The starting design is a 65-residue minibinder that lays two helices and the loop between them across a largely helical surface of its target, a bacterial protein containing an IS116/IS110/IS902 transposase C-terminal domain.

Target sequence: MDLVNQKKDIIKQMVELSKERVDFQVLVSFPGIRENTAVRITGELGDIRRFKNPKQINAYAGIDIQRHQSGKLQYQDRINKRGNRRLRKILYFMVMSMISLRTKTNNTIVDYYDQLKKQPQSMPHKVAVIACVNKFLKVAFQLIQHDVLYHYESAKAS

Starting design: QKPIKFESPEAYEIFSSMIRDLVRGLDDNDFISNDEDVELFQEFLEEHGVDISKDELKDIIREKR

All structures and changes in binding described here are computed, not measured. Helix 1 of the binder runs along target M96, S97, S100 and L101. Binder M18, I32, L40, F41 and F44 gather around target F93. Helix 2 also presents acidic side chains to target K7, K8, R40 and K89. The starting design serves as the current lead until a mutant improves on it.

Introducing D37->T and E43->T into helix 2 gives a large predicted decline in binding. Binder D37 forms a salt bridge with target K89, whereas threonine offers a hydrogen bond and some contact with target F93. Binder E43 pairs with target K7 and R40, but the short, neutral T43 only grazes the surface. Lost charge pairing is a likely cause, although the two replacements cannot be separated. Neither is kept.

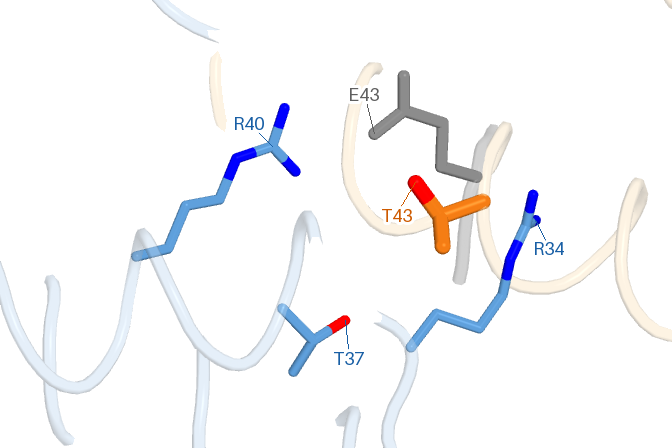
E43->T near target R34, T37 and R40, with the old side chain in gray, the new one in orange and target residues in blue. The close-ups each come from a single predicted structure, whose polar contacts are dashed; the text goes by what most predictions agree on, which may be fewer bonds.

Given I32->D and S33->F in the loop, binding is predicted to rise. Binder I32 gives up its contact with target F93, and the aspartate instead forms a salt bridge with target R85 and a backbone hydrogen bond to target K89. Binder F33 takes over at F93, where the serine only brushed R85. The pair appears to add charge complementarity while keeping the target's ring covered. This mutant becomes the current lead.

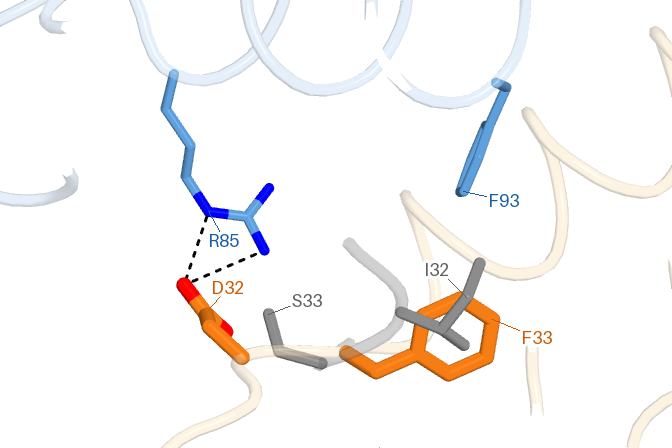
I32->D and S33->F beside target R85 and F93.

With N34->D and D37->N in place, predicted binding is much weaker than for the current lead. Loop residue N34 has little contact with the target, and D34 has none that lasts. Binder D37, which in this lead pairs with target R85, loses that salt bridge as asparagine, though it hydrogen-bonds to target K89. An acid at position 34 does not seem to make up for one removed at 37, and both replacements are dropped.

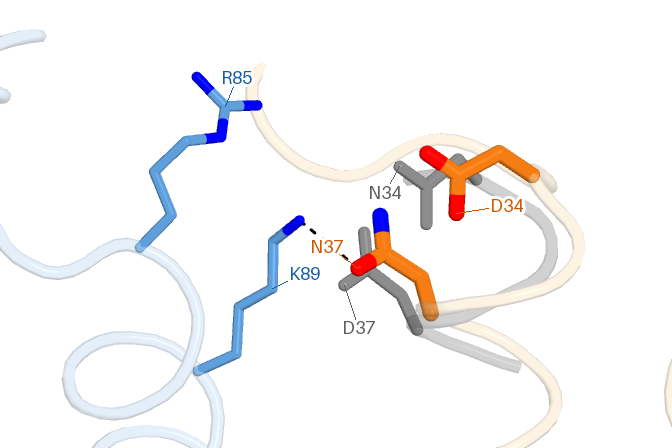
D37->N and N34->D near target R85 and K89.

When M18->L, R24->K and D32->N are applied, the modelled association with the target weakens. In helix 1, L18 lies against target M96 and S100 instead of S97, and K24 keeps the arginine's contact with target H125. In the loop, N32 exchanges the salt bridge to target R85 for a backbone hydrogen bond and releases target K89. The missing charge is a plausible contributor, but it is not isolated. The lead stands.

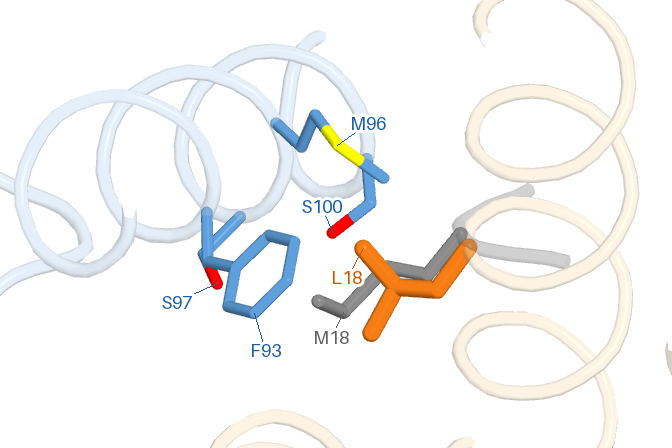
M18->L with target F93, M96, S97 and S100.

Introducing S17->G, F33->W and H48->F produces a steep decline in predicted binding. Binder G17 largely loses the serine's contact with target S100, and glycine generally destabilizes a helix. Binder W33 still meets target F93, but neighbouring D32 loses its links to target R85 and K89. In helix 2, F48 spreads over target G32, R34 and S97 without the histidine's hydrogen bond to S97. A looser helix or a disturbed loop could be responsible, and the mutant is set aside.

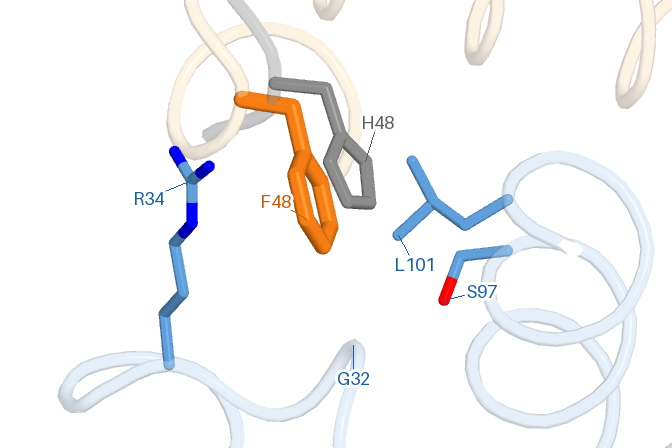
H48->F with target G32, R34, S97 and L101.

Binding is expected to stay level given E10->Q, R24->I and E47->D. In helix 1, Q10 makes fuller contact with target K104, and I24 stays against target H125 without placing a positive charge near target K117. In helix 2, the shorter D47 loses the glutamate's hydrogen bonds to target T37, but remains bonded to target R34 and N36 and paired with R40. Gains and losses may offset one another, and nothing is carried forward.

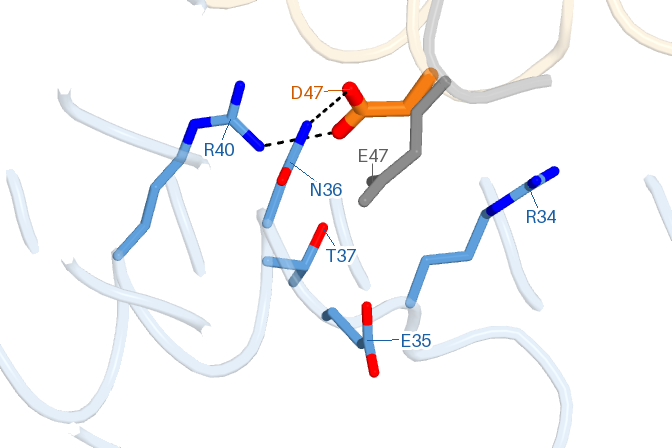
E47->D among target R34, E35, N36, T37 and R40.

With I14->F, D21->Q and Q42->R, predicted binding is stronger than for the current lead. In helix 1, F14 covers target S97 as well as the S100 and L101 that isoleucine reaches. Binder Q21, longer than aspartate and uncharged, gives up a backbone hydrogen bond to target H125 but touches target I99 and hydrogen-bonds to S100 and the backbone of M96. Position 42 in helix 2 makes no lasting contact in either form. A closer fit of helix 1 is the likeliest explanation, and all three replacements pass into the new lead.

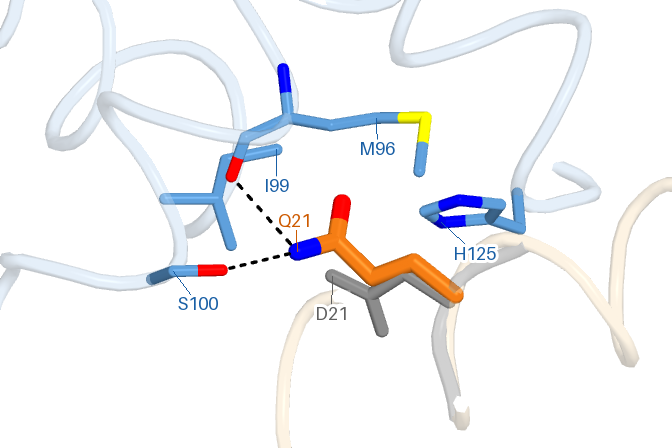
D21->Q with target M96, I99, S100 and H125.

When R24->K and F44->H are applied, modelled binding persists essentially unchanged. Binder K24 rests on target H125 as arginine does. In helix 2, F44 sits among target T37, I90, F93 and M94. Histidine gives up I90 and M94 but stays against F93 and hydrogen-bonds to target T37, S97 and the F93 backbone. Polar contacts apparently compensate for nonpolar ones at this mixed site, and the lead is retained.

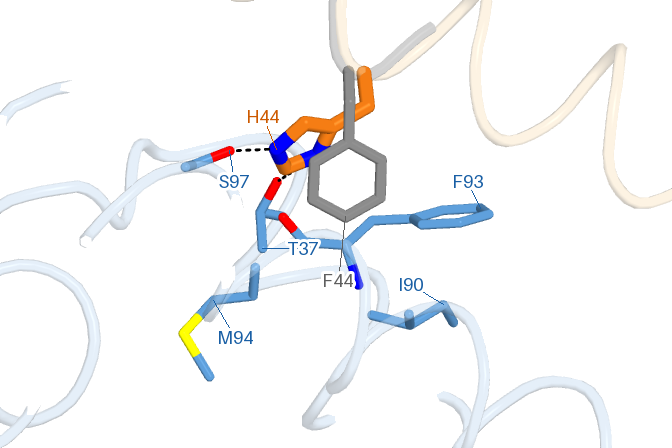
F44->H with target T37, I90, F93, M94 and S97.

Introducing F44->H with H48->F yields no appreciable shift in predicted binding. Binder H44 again trades nonpolar contacts for hydrogen bonds to target T37, S97 and the F93 backbone. Binder F48 keeps the histidine's contact with target R34 and extends to S97. The added surface brings no evident benefit in this pairing, so neither replacement is adopted.

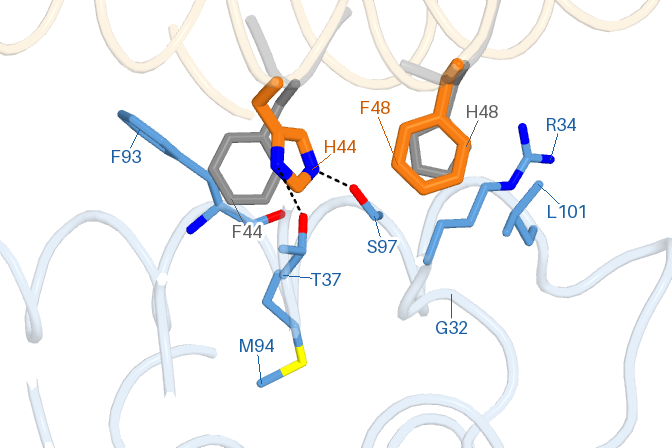
F44->H and H48->F near target R34, T37, F93 and S97.

Given Y12->R and F44->H, predicted binding drops sharply. Position 12 in helix 1 has no lasting target contact as either residue, and H44 hydrogen-bonds to target T37 and S97 as before. However, the binder shifts on the target, with F14 leaving target S97 and L101 and S17 losing its hydrogen bond to target S100. Because H44 is tolerated in other mutants, suspicion falls on Y12->R, perhaps through an effect on the binder's own fold. The mutant is discarded.

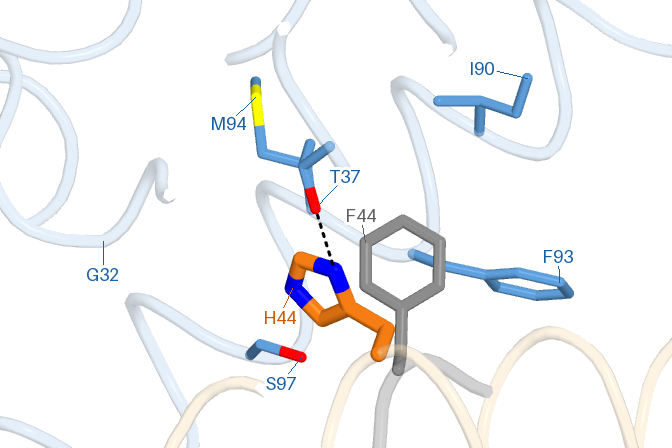
F44->H with target G32, T37, I90, F93, M94 and S97.

With R24->E, F44->H and E56->R in place, expected binding is about the same as for the current lead. Binder E24 still touches target H125 despite the reversed charge, and H44 again bonds to target T37 and S97. Position 56, in helix 3, stays clear of the target. The sign of the charge at position 24 appears to matter little, and the lead is unchanged.

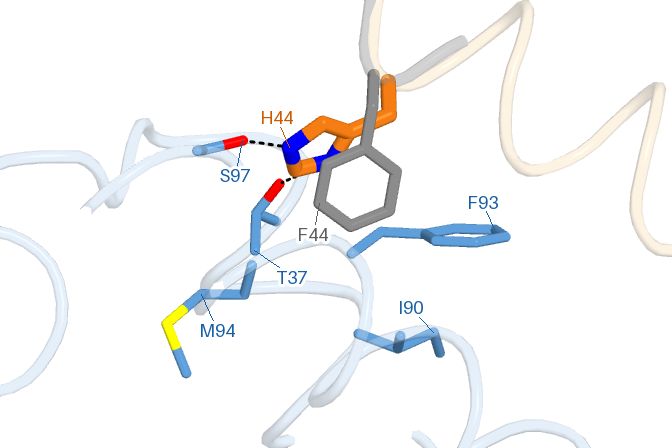
F44->H beside target T37, I90, F93, M94 and S97.

When S17->T, F31->Y and F41->K are applied, the modelled association weakens greatly. Binder T17 touches target S100 without the serine's hydrogen bond. In the loop, Y31 leaves target Y92 and K126, while D32 and F33 lose their contacts too. In helix 2, K41 keeps target F93 but loses M96. A charge beside this nonpolar patch is probably costly, though the decline cannot be assigned to one replacement. None is kept.

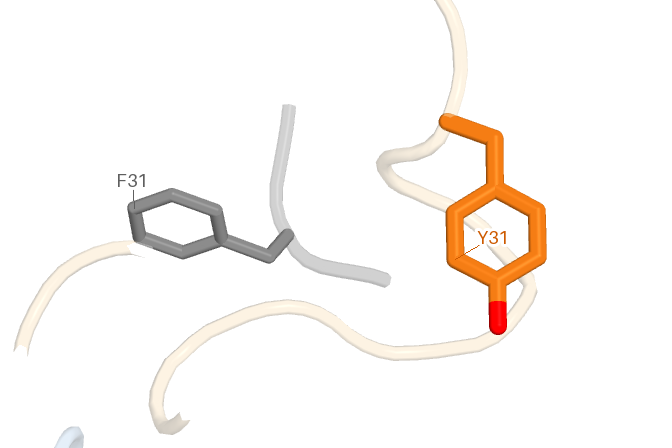
F31->Y, with no target residue close enough to be drawn.

Introducing R24->K, F44->H and H48->Y leaves predicted binding where it is. Binder K24 remains on target H125, while H44 keeps target F93 and hydrogen-bonds to S97. Binder Y48 adds contact with S97 and a hydrogen bond to the backbone of target G32, while still meeting R34. This end of helix 2 seems to accept different rings without a net gain, so the lead holds.

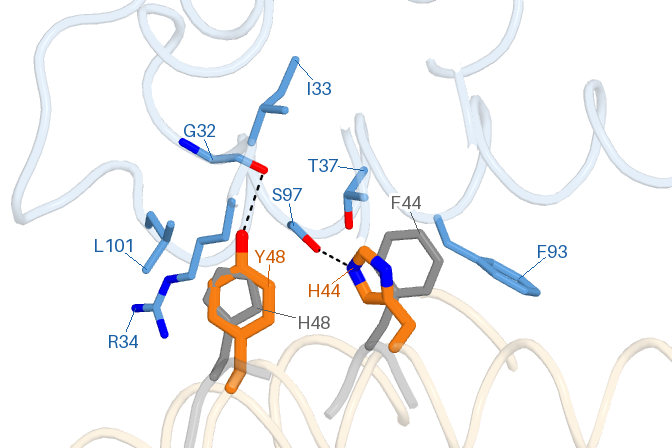
F44->H and H48->Y near target G32, R34, T37, F93 and S97.

Given E10->D and F31->Y, computed binding stays level. Binder D10 forms a salt bridge with target K104, which the glutamate merely lies against. Binder Y31 again loses the phenylalanine's contacts with target Y92 and K126. Either the changes cancel or both are minor, which suggests that Y31 alone does not account for the earlier steep decline. The mutant is not adopted.

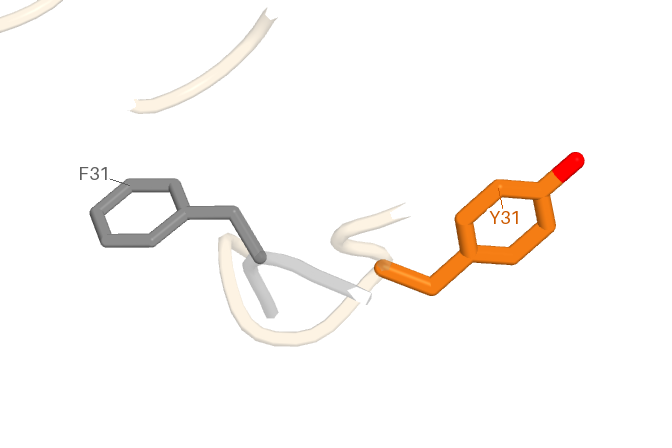
F31->Y, shown without any target residue, as none lies near enough.

With L22->F, D37->K and E43->M, predicted binding is far weaker than for the current lead. The binder cannot be placed reliably, so the new contacts are unknown. In the lead, L22 of helix 1 only skims target F93 and M96, D37 pairs with target R85, and E43 with target K7 and R40. Removing both acids and directing a lysine at a basic surface probably hurts, and the larger F22 might add crowding. All three are dropped.

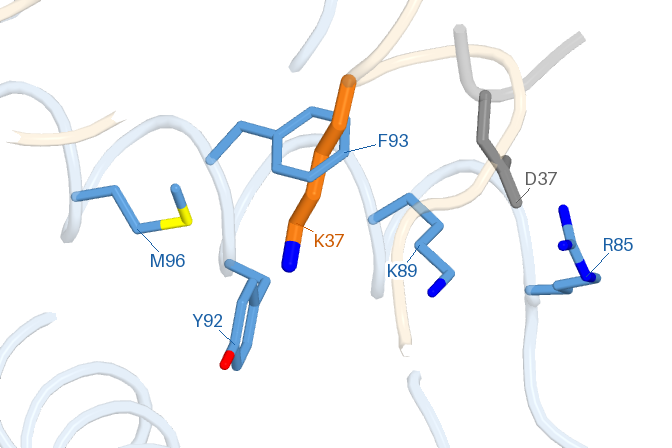
D37->K overlaid on the lead's pose, near target R85, K89, Y92, F93 and M96.

When M18->V and L22->M are applied to helix 1, the predicted association weakens. Binder V18 keeps target M96 but no longer reaches S100, while M22 makes fuller contact with target F93 and M96 than leucine does. Binder F14 also loses target L101, and F41 loses M96. The short, branched valine may support this face of the helix less well than methionine, though its effect is not isolated. The lead is retained.

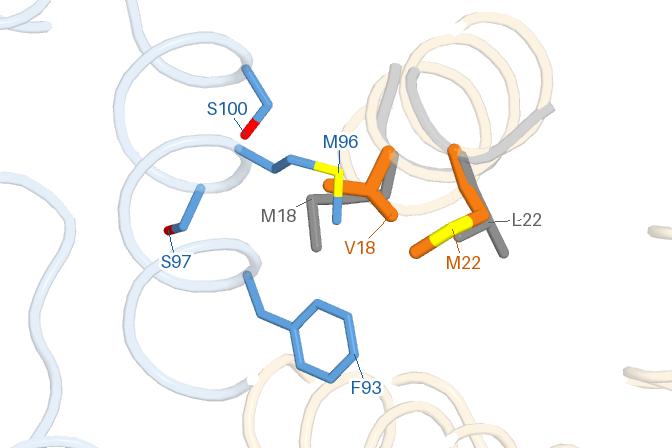
M18->V and L22->M with target F93, M96, S97 and S100.

Introducing L22->M, D32->E and E47->F causes a large decline in predicted binding. No dependable binding arrangement emerges, so only the old contacts offer clues. A phenylalanine side chain cannot reproduce the hydrogen bonds from binder E47 to target T37 and the backbone of N36 and T37. Binder E32 keeps its charge but may be too long for the aspartate's fit to target R85, and M22 has already appeared in a weaker mutant. None is carried forward.

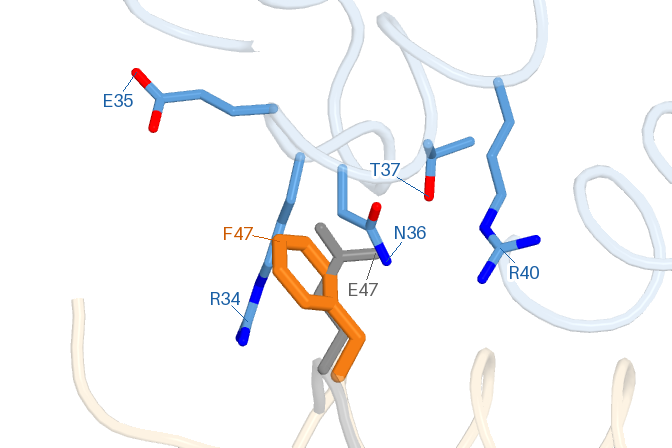
E47->F with target R34, E35, N36, T37 and R40.

Given F31->Y and F33->L in the loop, binding is predicted to hold steady. Binder Y31 here keeps target K126 and exchanges Y92 for I79. Binder L33 leaves target F93 and only brushes K89. The ring at position 33 therefore seems dispensable in this setting, perhaps because binder L40, F41 and F44 also cover F93. The lead stays as it is.

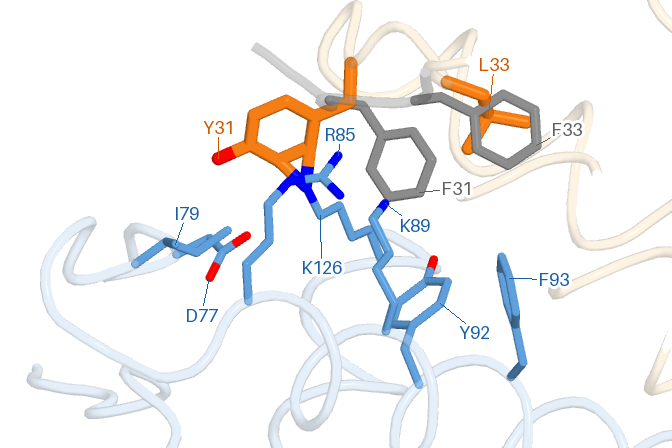
F31->Y and F33->L near target I79, K89, Y92, F93 and K126.

With E10->W, Q21->W and F31->L in place, predicted binding is far weaker than for the current lead. The mutant's position on the target is uncertain. In the lead, E10 meets target K104, F31 meets target Y92 and K126, and Q21 hydrogen-bonds to target S100 and the M96 backbone. Tryptophan may be too bulky for the site that Q21 fills, but the other replacements could share the cost. The mutant is not kept.

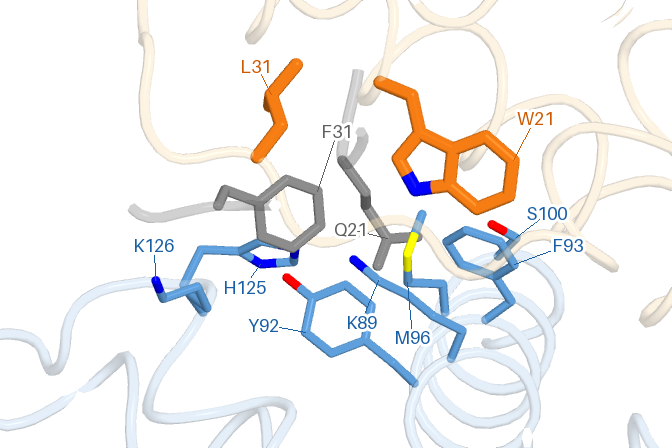
Q21->W and F31->L overlaid on the lead's pose, near target Y92, M96, S100, H125 and K126.

The best design overall carries I14->F, D21->Q, I32->D, S33->F and Q42->R. It is predicted to bind better than the starting design, and its interface is modelled with confidence.

Final design: QKPIKFESPEAYEFFSSMIRQLVRGLDDNDFDFNDEDVELFREFLEEHGVDISKDELKDIIREKR

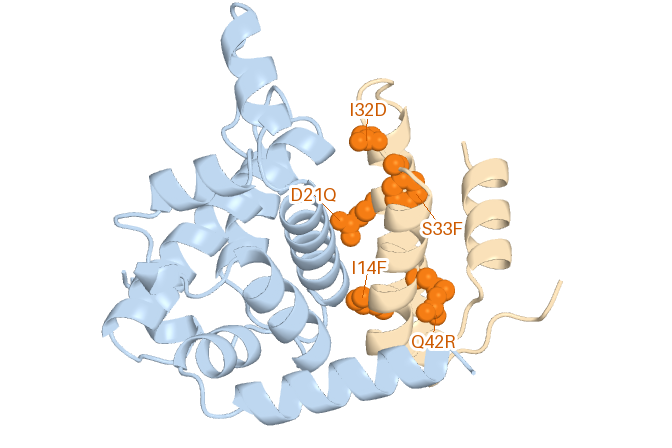
The final complex, with the target in pale blue, the binder in pale orange and the side chains that differ from the start as orange spheres.

The predictions favor a binder with a nonpolar centre and acidic flanks, although each preference is inferred from replacements made in combination. Binder L40, F41 and F44 cover the patch around target F93. Along helix 1, the favored set is an aromatic ring at 14 against target S97, S100 and L101, serine at 17, methionine at 18, and glutamine at 21 to hydrogen-bond with S100 and the M96 backbone. Acids at binder positions 32 and 37 pair with target R85, the one at 43 with K7 and R40, and the one at 46 with K8. An acid at 47 bonds to the target segment from R34 to T37.

The predictions leave latitude at binder positions 24 and 48, and accept aspartate or glutamine at 10, tyrosine at 31, leucine at 33 and histidine at 44. They argue against removing or reversing the charges at 32, 37 and 43, and against lysine at 41, glycine at 17, or bulky rings at 21 and 47. They also favor leaving binder Y12 alone, even though it makes no lasting contact with the target.